# How an antibody sits on CspB, one side chain at a time

The starting design is an antibody Fv that rests mainly on the exposed aromatic strands of CspB, a cold shock-like protein from Gammaproteobacteria.

Target: METGTVKWFNNAKGFGFICPEGGGEDIFAHYSTIQMDGYRTLKAGQMVNFDVHQGPKGNHASLIVPLGLDVVLQEAIPQEHAALA

Starting design: VH: EVQLLESGGGLVQPGGSLRLSCAASGFTGEPLSMSWVRQAPGKGLEWVSSILVFVDSAYYADSVKGRFTISRDNSKNTLYLQMNSLRAEDTAVYYCAREEKAAGSGGFYMDVWGQGTTVTVSS VL: QAVLTQPASLSASPGASASLTCTLRSGINVDDYNIYWYQQKPGSPPQYLLRYYSDSSKQQGSGVPSRFSGSKDASANAGILLISGLQSEDEADYYCMIELIYKDVFGGGTKLTVL

All structures here are computed, and each change in binding is a model's prediction rather than a measurement. HC and LC mark the binder's heavy and light chains, each numbered sequentially.

HC L32 and F108 cover the target's W8 and F15, while HC F54 and V55 lean on its F28. On a nearby loop, target K13 forms a salt bridge with HC E99 and touches HC Y59 and LC Y102. Each replacement is made in the working design, the best so far.

## The light-chain rim and the aromatic face

Problem: Would an LC S57R variant lose grip on the target?

Solution: No, its predicted grip stays about the same. The CDR-L2 serine has no steady partner, and arginine reaches target E80. Despite their opposite charges, the two only pack together, and serine stays.

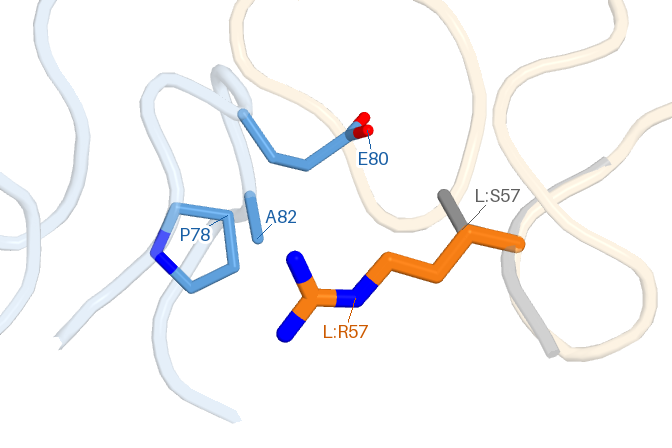
LC S57R near target P78, E80 and A82, with the old binder laid onto the new pose (old side chain gray, new orange, target blue). Dashes in these pictures mark polar contacts in a single prediction; the text goes by what most predictions agree on, which may be fewer bonds.

Problem: Does LC L100I leave binding intact?

Solution: Yes, modelled binding is essentially untouched. In CDR-L3, leucine grazes target A12, whereas isoleucine rests against target L84, and LC E99 lets go of A12. This looks like an even trade and is not kept.

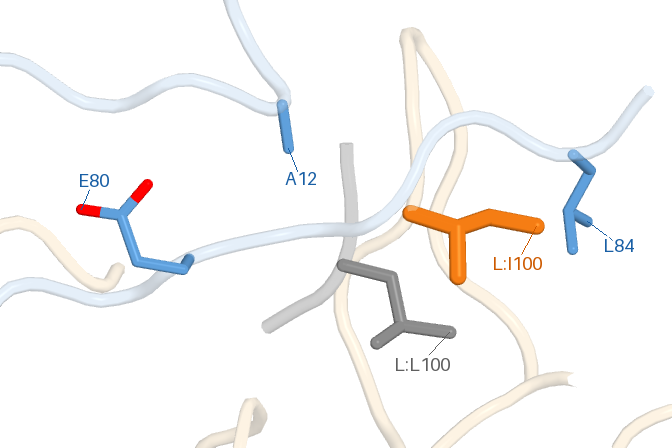
LC L100I beside target A12, E80 and L84.

Problem: How does HC L52W compare with the working design in affinity?

Solution: It is predicted to fall short. The CDR-H2 leucine fits against target K13 and F15. With tryptophan, the binder cannot be placed reliably, so crowding by the larger ring is only a plausible guess.

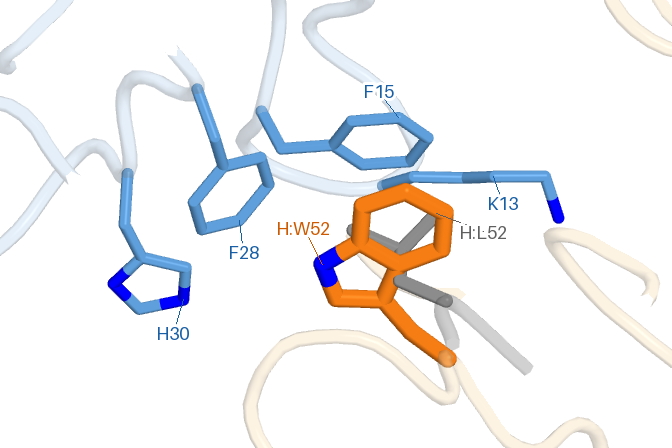
HC L52W among target K13, F15, F28 and H30.

Problem: Is HC S33V + L52I enhancing, neutral or detrimental for affinity?

Solution: Enhancing, by prediction, and this becomes the working design. In CDR-H1, valine keeps serine's contact with target K13 and adds F15. Isoleucine holds both of those and extends to target F28, while LC E99 and D104 gain salt bridges to target K13. Compact, branched hydrophobes seem to suit this aromatic surface, though neither replacement can take the credit alone.

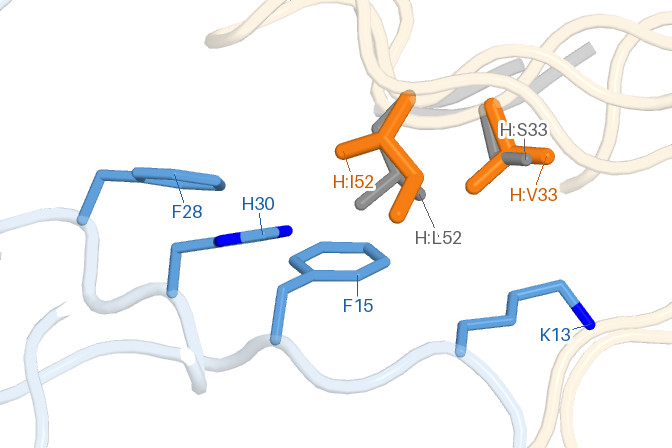
HC S33V + L52I against target K13, F15, F28 and H30.

Problem: Does HC L32Y + F108W strengthen the binder's hold?

Solution: No, computed binding gets weaker. HC L32 in CDR-H1 spans target W8, F15 and F17, but tyrosine loses W8. In CDR-H3, tryptophan retains phenylalanine's partners, target W8, N10, K13 and F15. The extra bulk may fit poorly, but either replacement could be responsible.

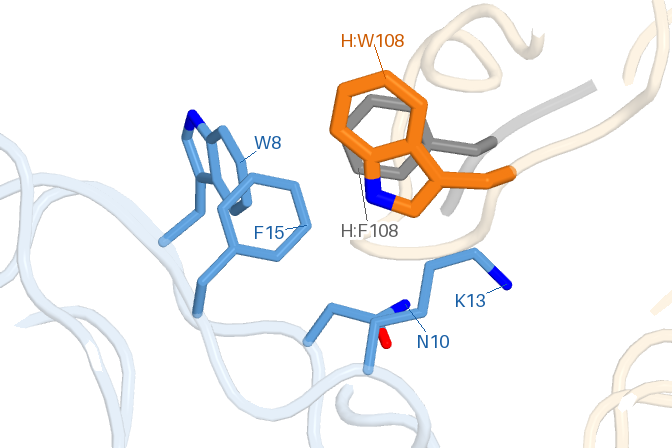
HC F108W with target W8, N10, K13 and F15.

Problem: Would LC Y53W loosen the binder's grip?

Solution: No, the expected grip is much the same. The CDR-L2 tyrosine has no lasting contact, and tryptophan only brushes target P78. LC E99 regains target A12, but these small gains apparently count for little.

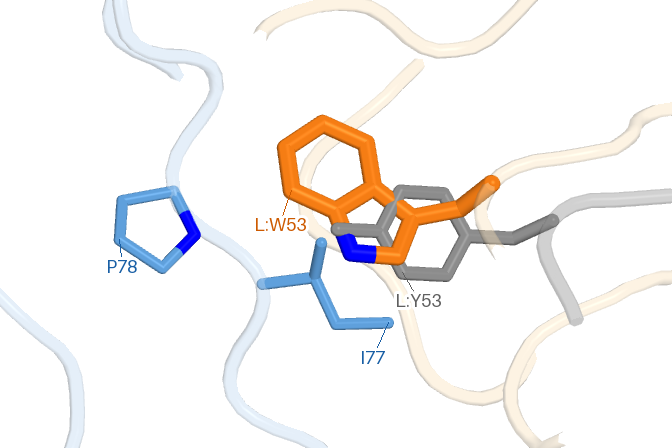
LC Y53W near target I77 and P78.

## Heavy-chain loops along the strands and around target K13

Problem: Does binding survive HC V55L?

Solution: Yes, it is predicted to be essentially unchanged. Valine and leucine both lie against target F28 and H30, suggesting that this CDR-H2 site has room for another carbon without rewarding it. Framework HC N74 gains a hydrogen bond to target K57, with no evident benefit. Valine stays.

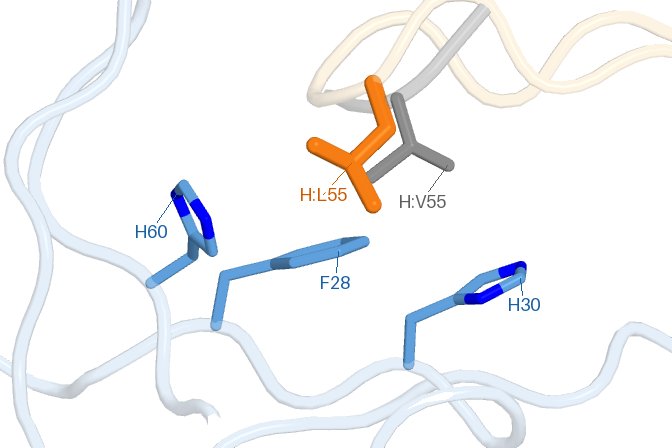
HC V55L beside target F28, H30 and H60.

Problem: How does the affinity of HC Y59R + E99S compare with the working design's?

Solution: It falls far short in the prediction. HC Y59 in CDR-H2 hydrogen-bonds to the backbone of target K13, and HC E99 in CDR-H3 pairs with its charge. The variant has no trustworthy placement to inspect. Removing an acid and adding a base probably makes this region inhospitable to lysine.

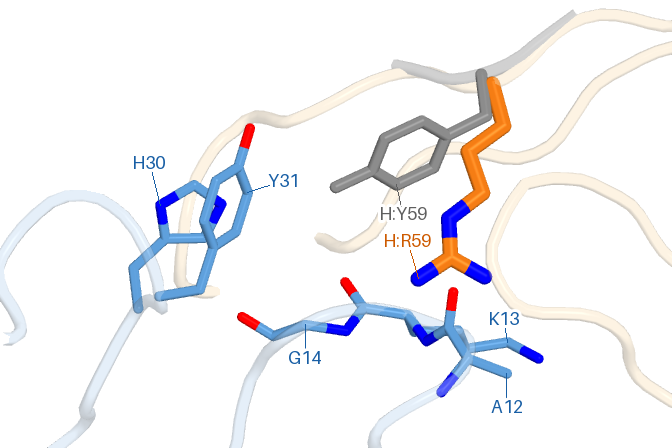
HC Y59R near target K13, H30 and Y31, with the variant laid onto the earlier design's pose.

Problem: Would you class HC G106S as enhancing, neutral or detrimental?

Solution: Enhancing for computed affinity, so it is carried forward. The CDR-H3 glycine offers only a backbone hydrogen bond to target N10. Serine keeps it, packs against target W8 and N10, and hydrogen-bonds to the backbone of target F9. Its small hydroxyl seems well placed to satisfy an exposed backbone group.

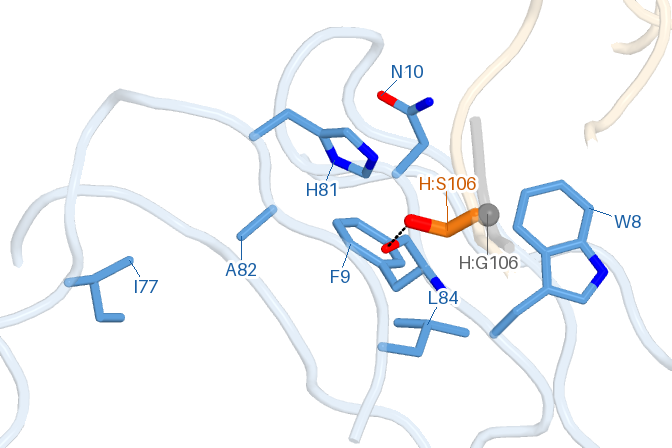
HC G106S with target W8, F9 and N10.

Problem: Does HC F54M strengthen the hold on CspB?

Solution: Yes, predicted binding strengthens, and methionine is kept. The CDR-H2 phenylalanine touches target F28 and the stretch from K57 to H60. Methionine retains just F28 and K57, while HC V53 gains a backbone hydrogen bond to target K57. A flexible side chain may let the loop settle better, even while touching less.

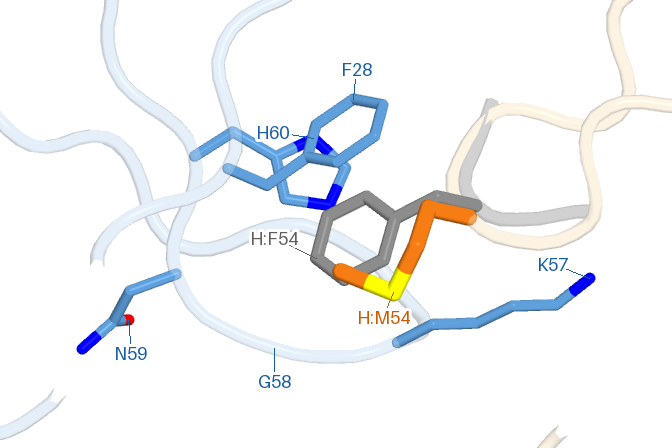
HC F54M against target F28 and K57 through H60.

Problem: If HC V33W + V53E were made, would it lose grip?

Solution: Yes, its modelled grip loosens. Tryptophan still meets target K13 and F15, and glutamate in CDR-H2 preserves the backbone bond to target K57. However, HC I52 loses target K13 and HC F108 loses target N10. The big ring may displace its neighbours, though this pair cannot establish that.

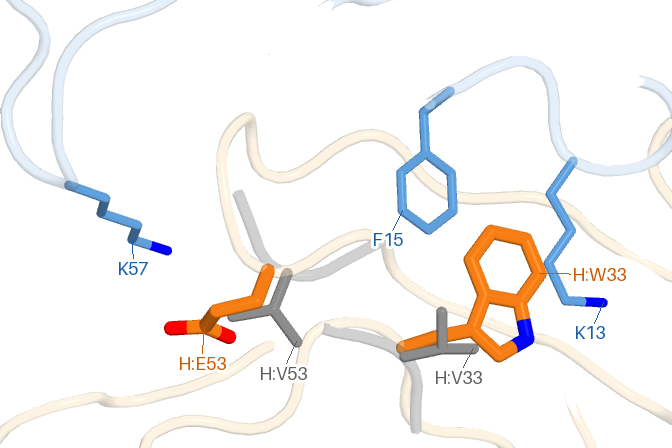
HC V33W + V53E with target K13, F15 and K57.

Problem: Does HC E99R leave binding intact?

Solution: No, it impairs predicted binding. Glutamate's salt bridge with target K13 gives way to two positive charges close together, and HC F108 slips off target N10. Turning attraction into repulsion is the likely cause.

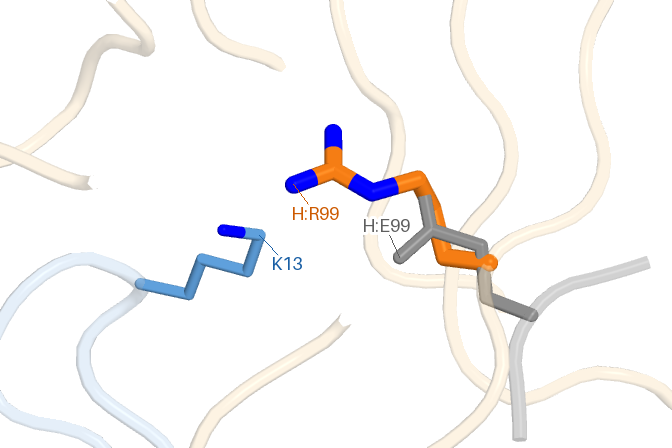
HC E99R beside target K13.

## The light chain and the target's tail

Problem: Where does LC G27L + L100W stand against the working design?

Solution: It closely matches it in expected affinity. Neither glycine nor leucine at this CDR-L1 site engages the target steadily. Tryptophan exchanges the packing of LC L100 on target L84 for glancing contact with target A12 and L84, so the added bulk seems to go unused.

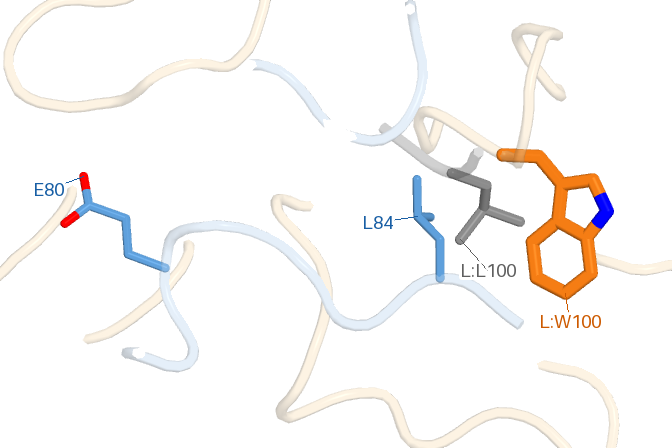
LC L100W near target E80 and L84.

Problem: Is the effect of LC Y33R enhancing, neutral or detrimental?

Solution: Neutral for modelled affinity. The CDR-L1 tyrosine lacks a stable partner, and arginine merely skims target E80. An opposite charge held so loosely probably contributes little, and the working design stands.

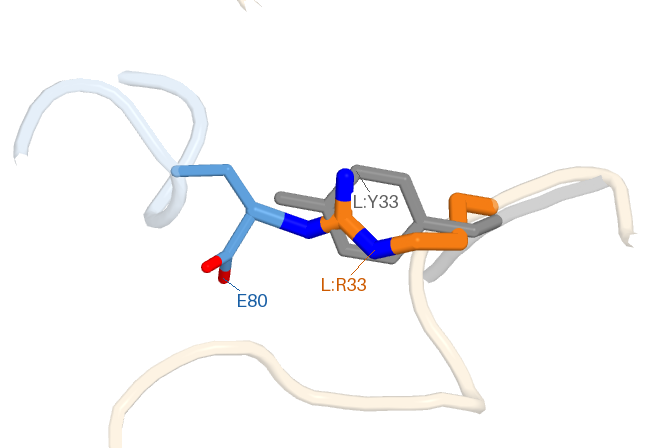
LC Y33R near target E80.

## CDR-H2 and CDR-H3 across the aromatic face

Problem: Does HC V55N + F108L give the binder a firmer hold?

Solution: Yes, computed binding strengthens, and both are kept. Asparagine stays against target F28 and H30, while leucine keeps target N10, K13 and F15 but gives up W8. HC S57 now packs against and hydrogen-bonds to target H30, and HC M54 reaches target G58.

In exchange, HC I52 leaves target K13, and target K57 loses its backbone bond with HC V53 and a salt bridge with HC D56. CDR-H2 may be settling toward the histidine, but the two replacements' effects cannot be separated.

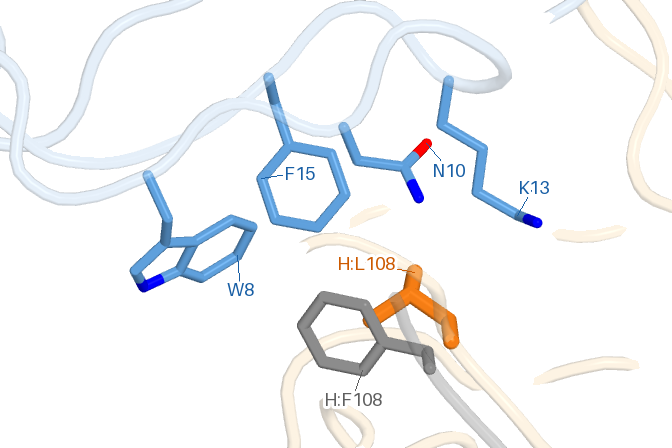
HC F108L with target W8, N10, K13 and F15.

Problem: Would an HC N55L + S106T variant lose grip?

Solution: Yes, its grip is expected to loosen. Leucine keeps target F28 and H30, but HC S57 stops packing on H30. Threonine retains the backbone bond to target N10 and adds one to target E80, yet it leaves target W8 and merely packs on F9, where serine makes a hydrogen bond. These losses seem to outweigh the renewed contacts of HC I52 and LC E99 with target K13.

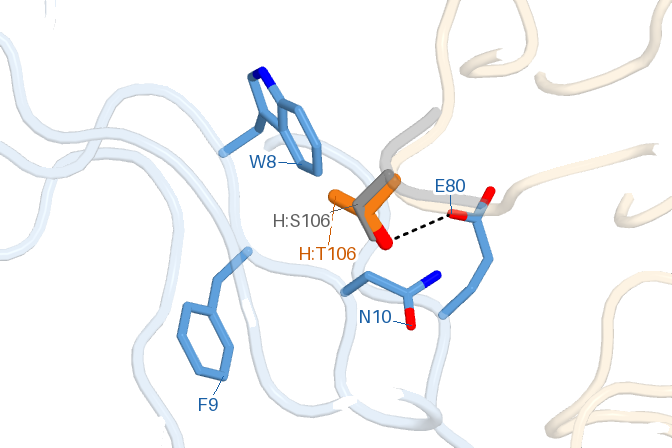
HC S106T among target W8, F9, N10 and E80.

Problem: Does HC V53E preserve binding?

Solution: Yes, predicted binding is essentially untouched, and valine stays. Packing against target K57 becomes a salt bridge, while HC L108 loses target K13. The cost of stripping water from the charges may cancel their attraction. This tolerance points toward tryptophan as the trouble in HC V33W + V53E, although the surrounding design has since changed.

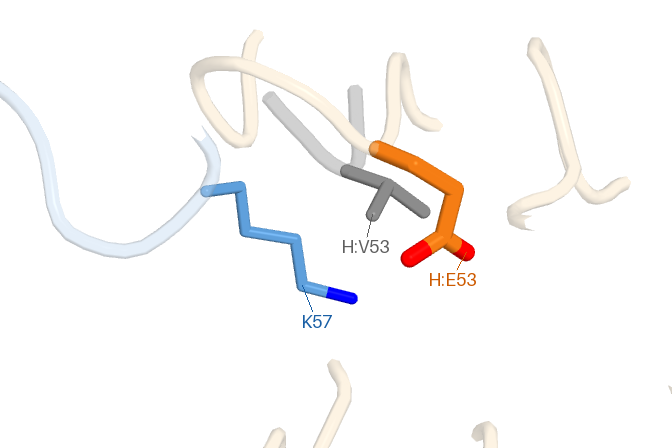
HC V53E beside target K57.

Problem: How does HC M54N + LC D32N compare with the working design?

Solution: Its computed affinity is a close match, and neither replacement is kept. HC N54 retains methionine's packing on target F28 and backbone bond to target H60, but loses K57 and G58. In CDR-L1, a faint contact with target H81 shifts to P78 and E80. The retained contacts may be the ones that matter.

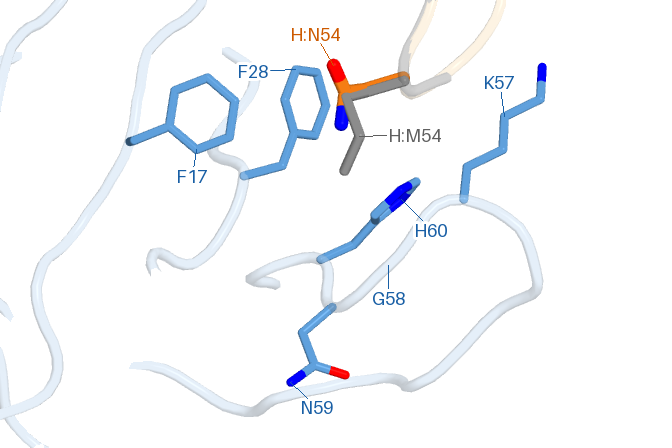
HC M54N with target F28, K57, G58 and H60.

## The whole interface

The best design overall carries HC S33V + L52I + F54M + V55N + G106S + F108L, with the LC unchanged. It is predicted to bind far better than the start, through a confidently modelled interface.

Final design: VH: EVQLLESGGGLVQPGGSLRLSCAASGFTGEPLVMSWVRQAPGKGLEWVSSIIVMNDSAYYADSVKGRFTISRDNSKNTLYLQMNSLRAEDTAVYYCAREEKAAGSSGLYMDVWGQGTTVTVSS VL: QAVLTQPASLSASPGASASLTCTLRSGINVDDYNIYWYQQKPGSPPQYLLRYYSDSSKQQGSGVPSRFSGSKDASANAGILLISGLQSEDEADYYCMIELIYKDVFGGGTKLTVL

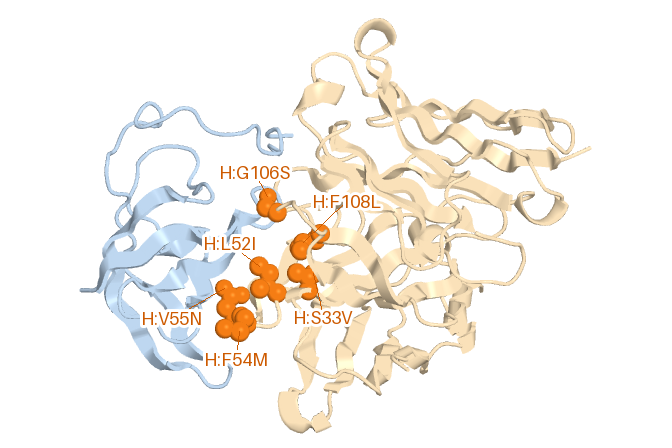
The final complex, with the target pale blue, the binder pale orange and side chains that differ from the start as orange spheres.

The predictions favor an acidic, tyrosine-lined home for target K13. HC E99 and LC D104 supply salt bridges, while HC Y59 and LC Y102 pack against the lysine and hydrogen-bond to its loop's backbone.

Over the target's W8, F15, F17 and F28, they favor moderately sized aliphatic side chains: HC L32, V33, I52 and L108, several of which arrive in pairs. At HC 54, flexible methionine does better than phenylalanine, and asparagine appears tolerable. Small polar residues suit the edges, with HC S106 at the backbone of target F9 and HC N55 and S57 beside target H30.

The predictions argue against positive charge near target K13, tryptophan at HC 52 and, on the evidence of paired replacements only, larger rings at HC 32, 33 and 108. The LC replacements that reach toward the target's tail offer no clear gain.